The target is an antibiotic biosynthesis monooxygenase from Chloroflexota, or possibly one domain of it: MTVTRIGETQAKPETANSLRNFLLSIIPMIKSSQGCESVILYQSHDDPTKFTMIEVWDNIESHQASVKNIPPEMLTEIRPLLASAPTGGYYTGVDQP

The starting design is a 72-residue minibinder: MSEELKQILKNQLKEYLKLDPEDSEEVYYAVKFLSNQAPGVTPEDMKEVIEEVKEEVGEKKRKLLEEVLEKI

A model of the two together, with the target as the first chain:
């Protein structure tokens, strides 16, 4: 059963482009992780400082294991770009008529 | 929280702390980022991770982690 991870980040007004570029730069690492099926980044039309990353994983455990691949420097680099703490959650598909 | 995930989070937090963050606000955002990368982790789970790491680091980093515990 696949799982969808939906993560939200928000830039400061002056760092929106930098956050966008940063998020784009980490997508290859996410895509190469064991069990990752897809990664798509969206920028909010209504508020261009807001970004949503939608990832599909084979299972929750594969996504959780991918955390070990995060370079610690990434945490330092992203912090000044963020206006607020990121959020996220796991979702499963519901059968659609 | 599985023991495997807990060890992953502990290791990631310890590796981040080796970069010598300046204040608890930086550490707080790192903790929130890690929690976001593992959305099944509750605030209580993350407190457990922090409490265990607190006992494995030096005094300065321990104080930073104590401040983070007050925020989460």
């Amino acid at each position: 059963m696949t799982v969808t991870r939906i993560g939200e980040t928000q830039a400061k007004p002056e760092t929106a482009n930098s956050l966008r570029n940063f998020l784009l730069s980490i997508i290859p690492m996410i895509k190469s992780s064991q069990g990752c099926e897809s990664v798509i980044l969206y920028q909010s039309h209504d508020d261009p400082t807001k970004f949503t990353m939608i990832e599909v994983w084979d299972n929750i455990e594969s996504h959780q294991a991918s955390v070990k691949n995060i370079p610690p420097e990434m945490l330092t680099e992203i912090r000044p770009l963020l206006a607020s703490a990121p959020t996220g959650g796991y979702y499963t598909g519901v059968d659609q008529p | 929280m599985s023991e495997e995930l807990k060890q992953i989070l502990k290791n990631q937090l310890k590796e981040y702390l080796k970069l010598d963050p300046e204040d608890s606000e930086e550490v707080y955002y790192a903790v929130k980022f890690l929690s976001n990368q593992a959305p099944g982790v509750t605030p209580e789970d993350m407190k457990e991770v922090i409490e265990e790491v607190k006992e494995e680091v030096g005094e300065k980093k321990r104080k930073l982690l104590e401040e983070v515990l007050e925020k989460i």

Two binder helices cover the site. The first lies along a largely helical stretch of the target, from Gln64 to Leu75. The second crosses the target's Leu75, Ile78 and Arg79 and reaches its strand residues Arg5, Thr87 and Gly88. All structures here are predicted, and each reported effect rests on a model's score for the interface, not on measurement.

The first mutant combines E25I, K32R and L34R in the second helix, and predicted affinity falls sharply. In the starting design, the binder's Glu25 grazes the target's Arg79, Lys32 rests on Ala85 and Leu34 on Leu75. The mutant has no reliable pose to compare. A charge beside Leu75 may be costly, but the three mutations cannot be separated.

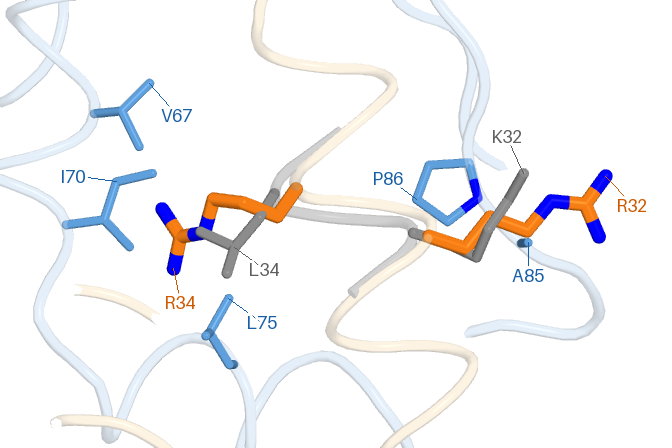
K32R and L34R overlaid on the earlier pose near target Leu75 and Ala85, with old side chains gray, new ones orange and target residues blue. Each close-up shows one of several predicted models, with close polar atoms joined by dashes; the description keeps to bonds found in a majority of the models.

N36E leaves the score essentially unchanged. The binder's Asn36 hydrogen-bonds to the target's Arg5 and to the backbone of Thr87 and Gly88. Glutamate keeps the Gly88 bond and its own backbone bond to Arg5 but gives up the others, which appear dispensable.

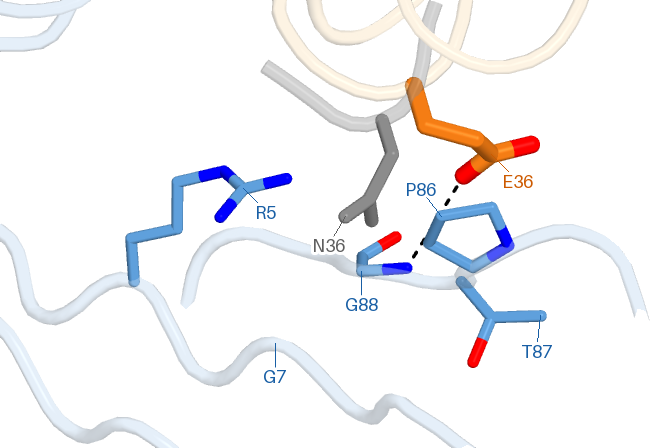
N36E with target Arg5, Thr87 and Gly88.

L19D with F33M is inferior by the score. In the first helix, Leu19 lies against the target's Pro72 and Glu73, and aspartate trades that packing for a hydrogen bond to Thr76. In the second, methionine keeps Phe33's contacts with target Leu75, Ile78 and Pro86 but misses Met74. The combined loss of nonpolar contact may outweigh the new bond.

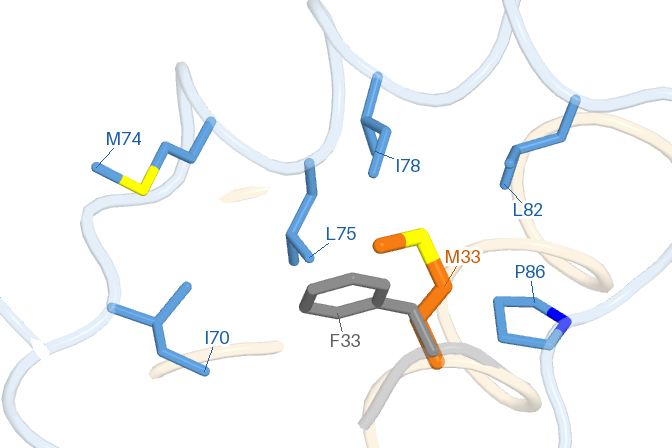
F33M with target Met74, Leu75, Ile78 and Pro86.

Together, L19N, E25Y and F33A are expected to hurt badly. The model cannot place this mutant with confidence. Alanine removes the ring that covered the target's Met74, Leu75, Ile78 and Pro86, while asparagine makes a second packing position polar. Either could contribute, as could the bulky tyrosine.

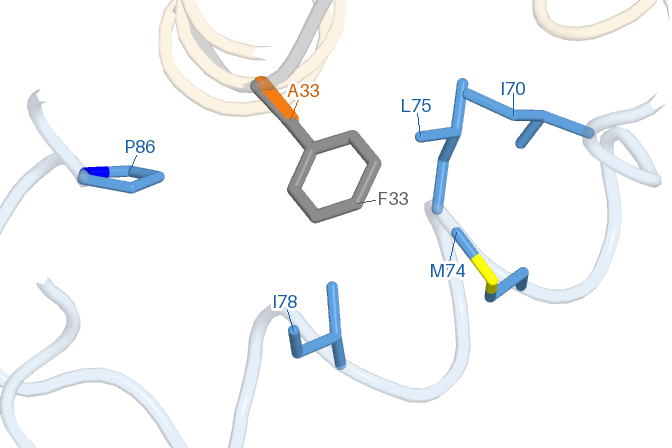
F33A overlaid on the earlier pose, with target Met74, Leu75, Ile78 and Pro86.

With Y29F, predicted affinity rises steeply. The binder's Tyr29 touches the target's Arg79, Leu82 and Ser84; phenylalanine keeps the first two and exchanges Ser84 for Ile78. Removing the hydroxyl probably lets the ring settle into a hydrophobic patch without burying a polar group. This mutant becomes the current lead.

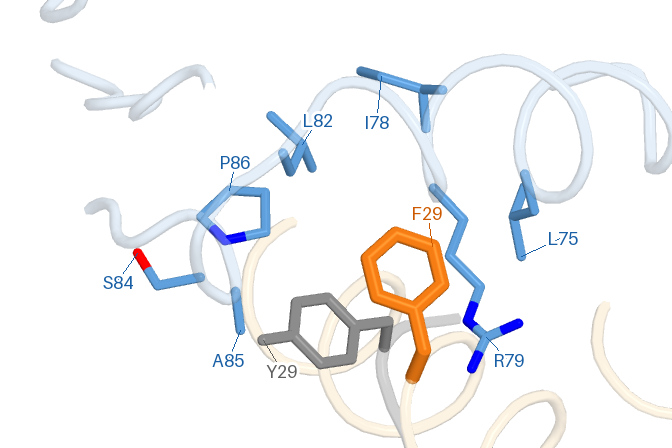
Y29F with target Ile78, Arg79, Leu82 and Ser84.

Pairing L5N with F33M lowers predicted affinity. Near the binder's N-terminus, Leu5 packs against the target's Gln64, whereas asparagine hydrogen-bonds to it. Methionine at 33 again misses target Met74. Both mutants containing F33M fare worse, which casts suspicion on it, though neither tests it alone.

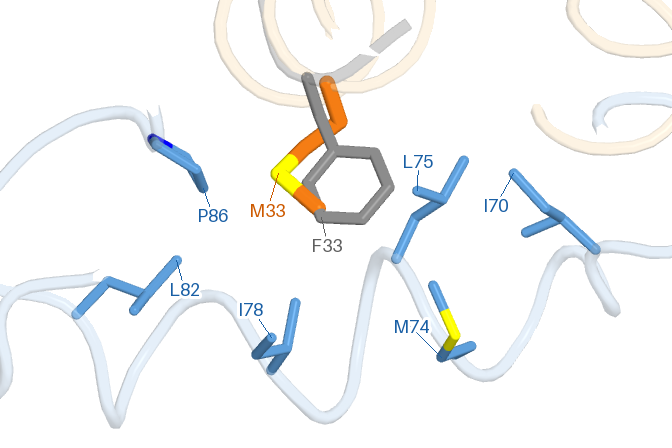
F33M with target Met74, Leu75, Ile78 and Pro86.

E15A with Q37L is superior by the score. Alanine retains Glu15's contact with the target's Pro72 while shedding a charge. Late in the second helix, leucine keeps Gln37's contact with target Ile70 and adds Val67, and its backbone hydrogen bond moves from His63 to Arg5. The extra nonpolar packing may explain the gain, though either mutation could be responsible. Both enter the current lead.

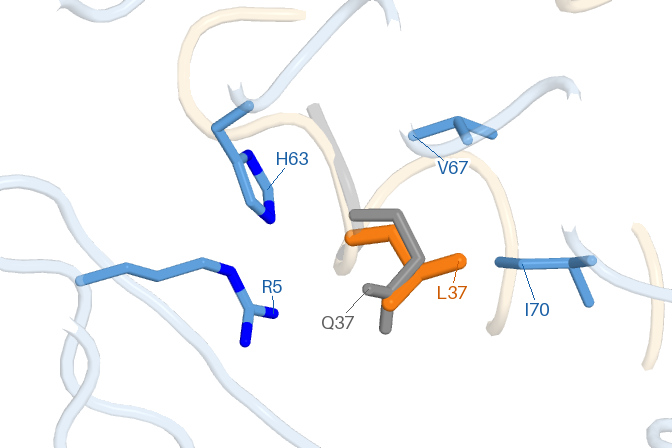
Q37L with target Arg5, His63, Val67 and Ile70.

For the mutant carrying Y16F, L19K and F29M, predicted affinity falls a long way. Phenylalanine at 16 keeps the target's Leu75 and adds Thr76, but lysine at 19 loses Pro72. Methionine at 29 leaves target Leu75, Ile78 and Leu82 for Ser84 and Ala85, retaining only Arg79. Withdrawal from the hydrophobic patch is a likely part of the cost.

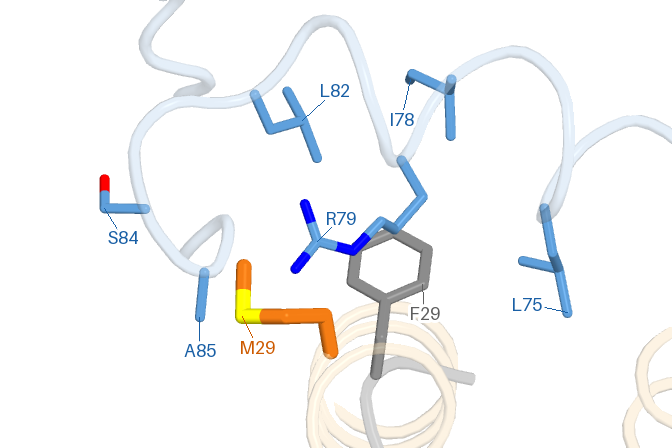
F29M with target Leu75, Ile78, Arg79, Leu82, Ser84 and Ala85.

The combination of E25V, F29L and L37M is far inferior by the score. Valine at 25 makes no lasting contact, leucine at 29 reaches only the target's Arg79, and methionine at 37 holds Ile70 but loses Val67. All three side chains are hydrophobic, yet packing shrinks, suggesting that shape matters as well as greasiness.

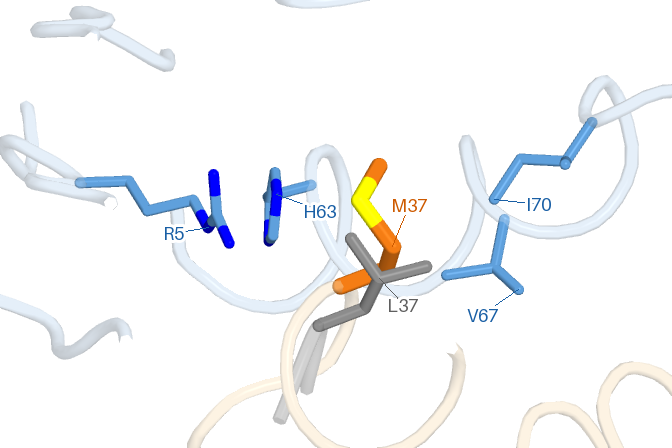
L37M with target Arg5, His63, Val67 and Ile70.

N11D, L37R and P39G together are expected to help. Binder residue 11 has no stable contact in either form. Arginine at 37 gives up the target's Ile70 but keeps Val67, forms a salt bridge with Glu55, and both packs against and hydrogen-bonds to His63. These gains plausibly offset its nearness to the target's positively charged Arg5. In the binder's loop, glycine exchanges Pro39's packing on target Gly88, Gly89 and Tyr90 for a backbone hydrogen bond to Gln64. The credit cannot be divided, and all three pass into the current lead.

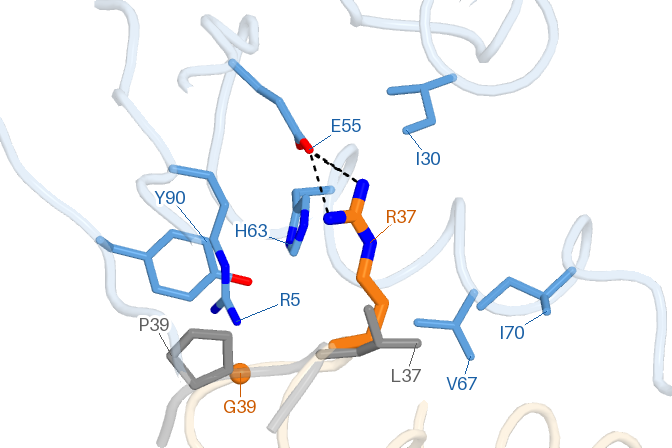
L37R and P39G with target Arg5, Glu55, His63, Val67 and Tyr90.

I8V makes no clear difference to the score. One carbon shorter, this first-helix side chain still meets the target's Val67 and Lys68 and loses only Ala65, apparently a minor contact.

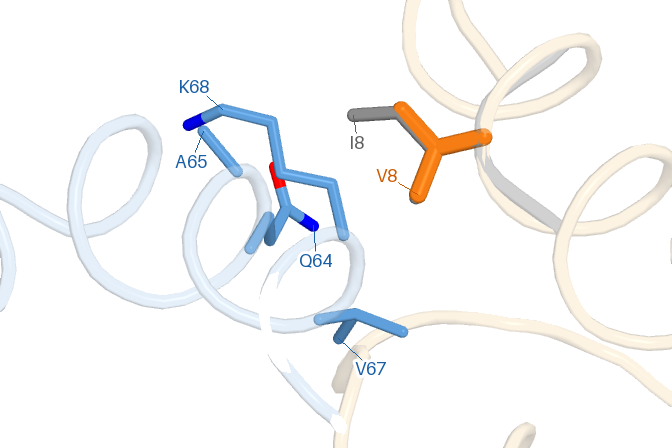
I8V with target Ala65, Val67 and Lys68.

Predicted affinity falls when A30F is combined with R37Q. Phenylalanine presses on the target's Leu75, which Ala30 only brushed. Glutamine at 37 returns to target Ile70, abandoning Glu55, His63 and Val67. The binder's Glu26 also loses a salt bridge to target Arg79, and Phe29 slips off Ile78. The result fits a useful role for Arg37, although the added ring may itself disturb the helix's fit.

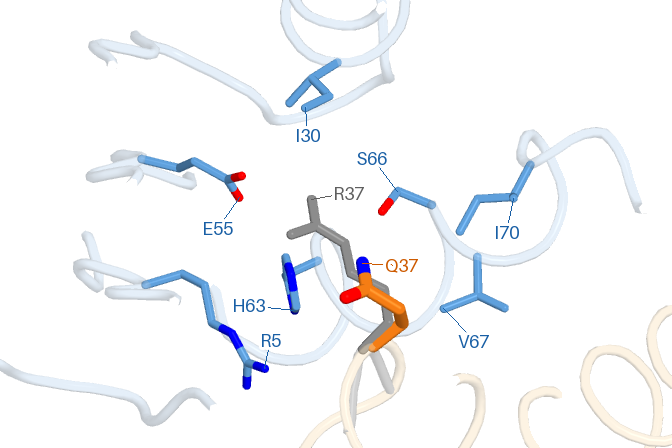
R37Q with target Glu55, His63, Val67 and Ile70.

F29M on its own is inferior by the score. Methionine keeps the target's Arg79 and picks up Ala85, but lets go of Ile78 and Leu82. With no other mutation involved, this is good evidence that a flexible chain fills the patch less well than the flat phenyl ring.

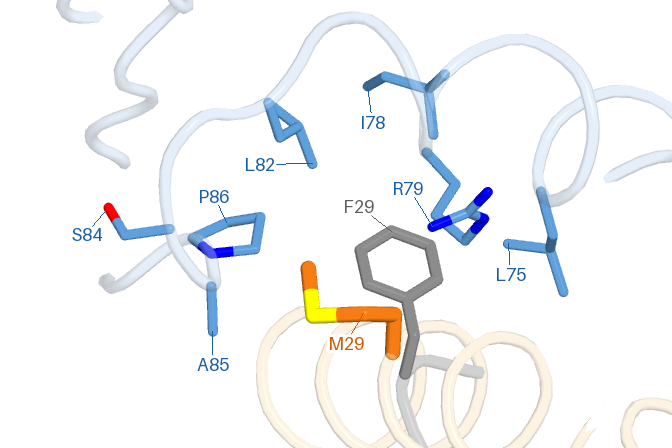
F29M with target Ile78, Arg79, Leu82 and Ala85.

F33L scores about level with the current lead. Leucine holds the target's Leu75 and Pro86 while losing Met74 and Ile78, and the binder's Ala30 now packs against Leu75, perhaps compensating. Position 33 thus need not be aromatic, and the missing Met74 contact is unlikely by itself to explain the F33M mutants.

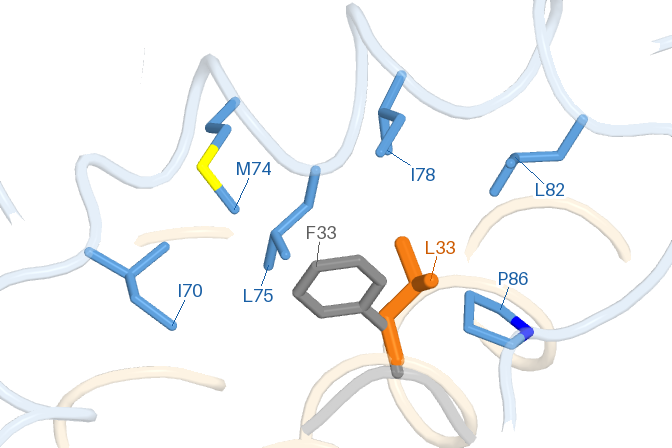
F33L with target Met74, Leu75, Ile78 and Pro86.

A mutant with E26R, F29L and L34W is expected to hurt greatly. Arginine at 26 replaces the salt bridge to the target's Arg79 with a meeting of like charges. Leucine at 29 again fails to reach Ile78 and Leu82. Tryptophan at 34 adds target Val67 to its Leu75 contact, but any benefit is swamped, probably by the repulsion and lost packing.

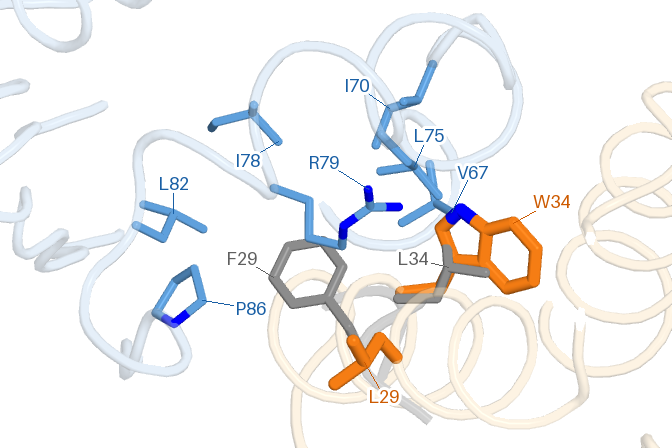
F29L and L34W with target Val67, Leu75, Ile78, Arg79 and Leu82.

L5T with E25P has no appreciable effect on predicted affinity. Threonine only skims the target's Gln64, where leucine packed, and proline stays as loosely in touch with Arg79 as glutamate was. Both binder positions seem peripheral.

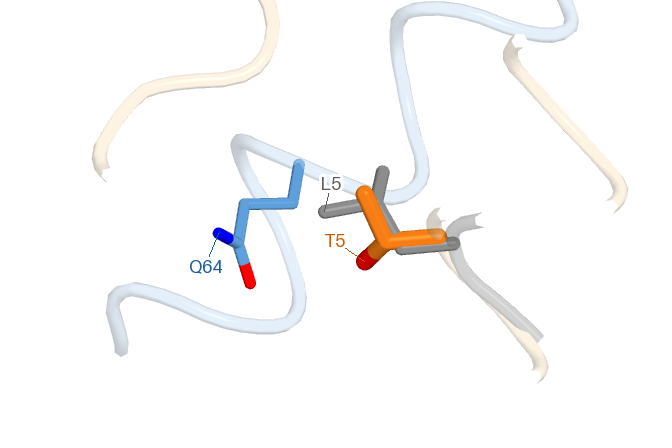
L5T with target Gln64.

L9W plus L34I brings predicted affinity down. Tryptophan loses Leu9's faint contact with the target's Val67, while isoleucine still packs on Leu75. These small differences do not explain the drop. A bulky ring or a β-branched side chain might disturb the binder's own helices.

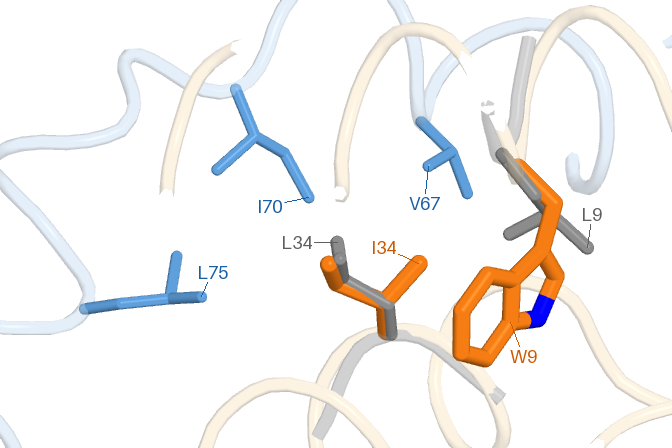
L34I and L9W with target Val67, Ile70 and Leu75.

L9V with E25D is neutral by the score. Valine also loses the target's Val67, so that contact seems to count for little. Aspartate, like glutamate, stays at the fringe of target Arg79.

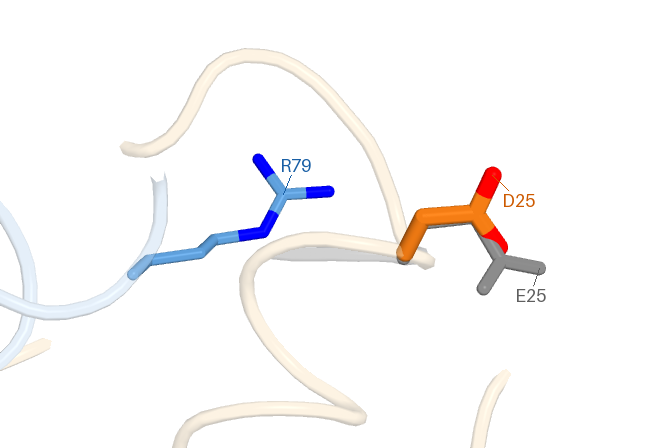
E25D with target Arg79.

With N36D, predicted affinity holds steady. Aspartate turns Asn36's side-chain hydrogen bond with the target's Arg5 into a salt bridge and keeps the Thr87 and Gly88 contacts. The cost of stripping water from a charged group may cancel the added attraction.

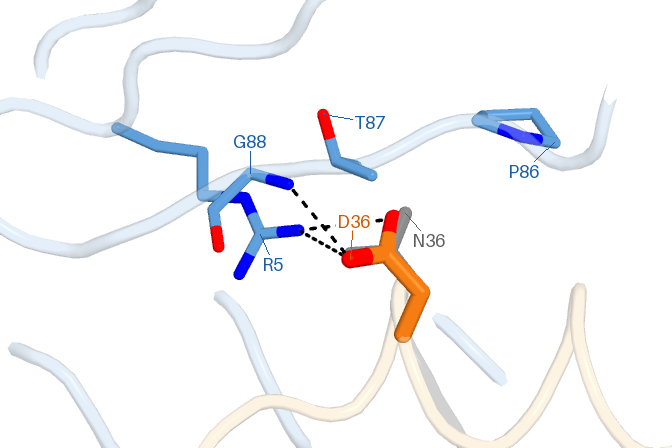
N36D with target Arg5, Thr87 and Gly88.

The best design overall is therefore the lead established by N11D, L37R and P39G. It differs from the start by N11D, E15A, Y29F, Q37R and P39G, is far superior by the score, and has a confidently predicted interface: MSEELKQILKDQLKAYLKLDPEDSEEVYFAVKFLSNRAGGVTPEDMKEVIEEVKEEVGEKKRKLLEEVLEKI

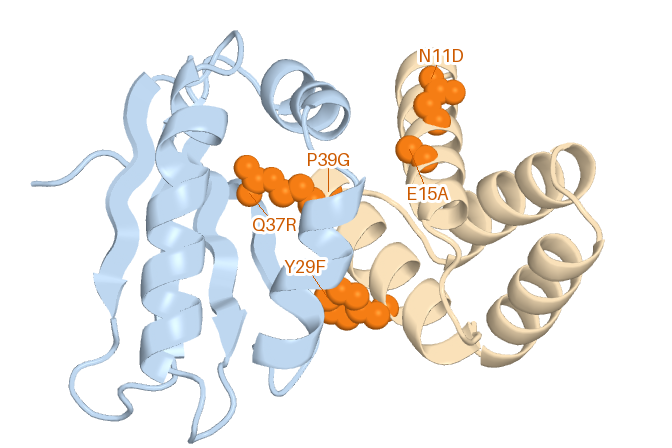
The final complex, with the target pale blue, the binder pale orange and side chains that differ from the start as orange spheres.

For this target, the predictions favor a hydrophobic center on the binder's second helix. The clearest preference is phenylalanine at 29, against the target's Ile78, Arg79 and Leu82. Tyrosine and methionine are inferior there, and leucine appears only in much poorer mutants. Position 33 accepts phenylalanine or leucine over target Leu75 and Pro86, and no mutant that replaces the neighboring Leu34 does as well. On the first helix, the best design keeps Ile8 (valine also serves) and Gln12 against target Val67 and Lys68, Tyr16 on Leu75, and nonpolar Ala15 and Leu19 on Pro72.

Around that center, the predictions favor matched polar groups, though the evidence comes from combined mutations: Arg37 toward the target's Glu55 and His63, Gly39 offering its backbone to Gln64, and Glu26 opposite Arg79. Position 36 takes asparagine, aspartate or glutamate beside target Arg5, and positions 5 and 25 allow some variation. The changes to avoid, on this computed evidence, are those that uncover target Ile78 and Leu82, put a polar side chain at 19, strip position 33 down to alanine, or bring positive charge against the target's Leu75 or Arg79.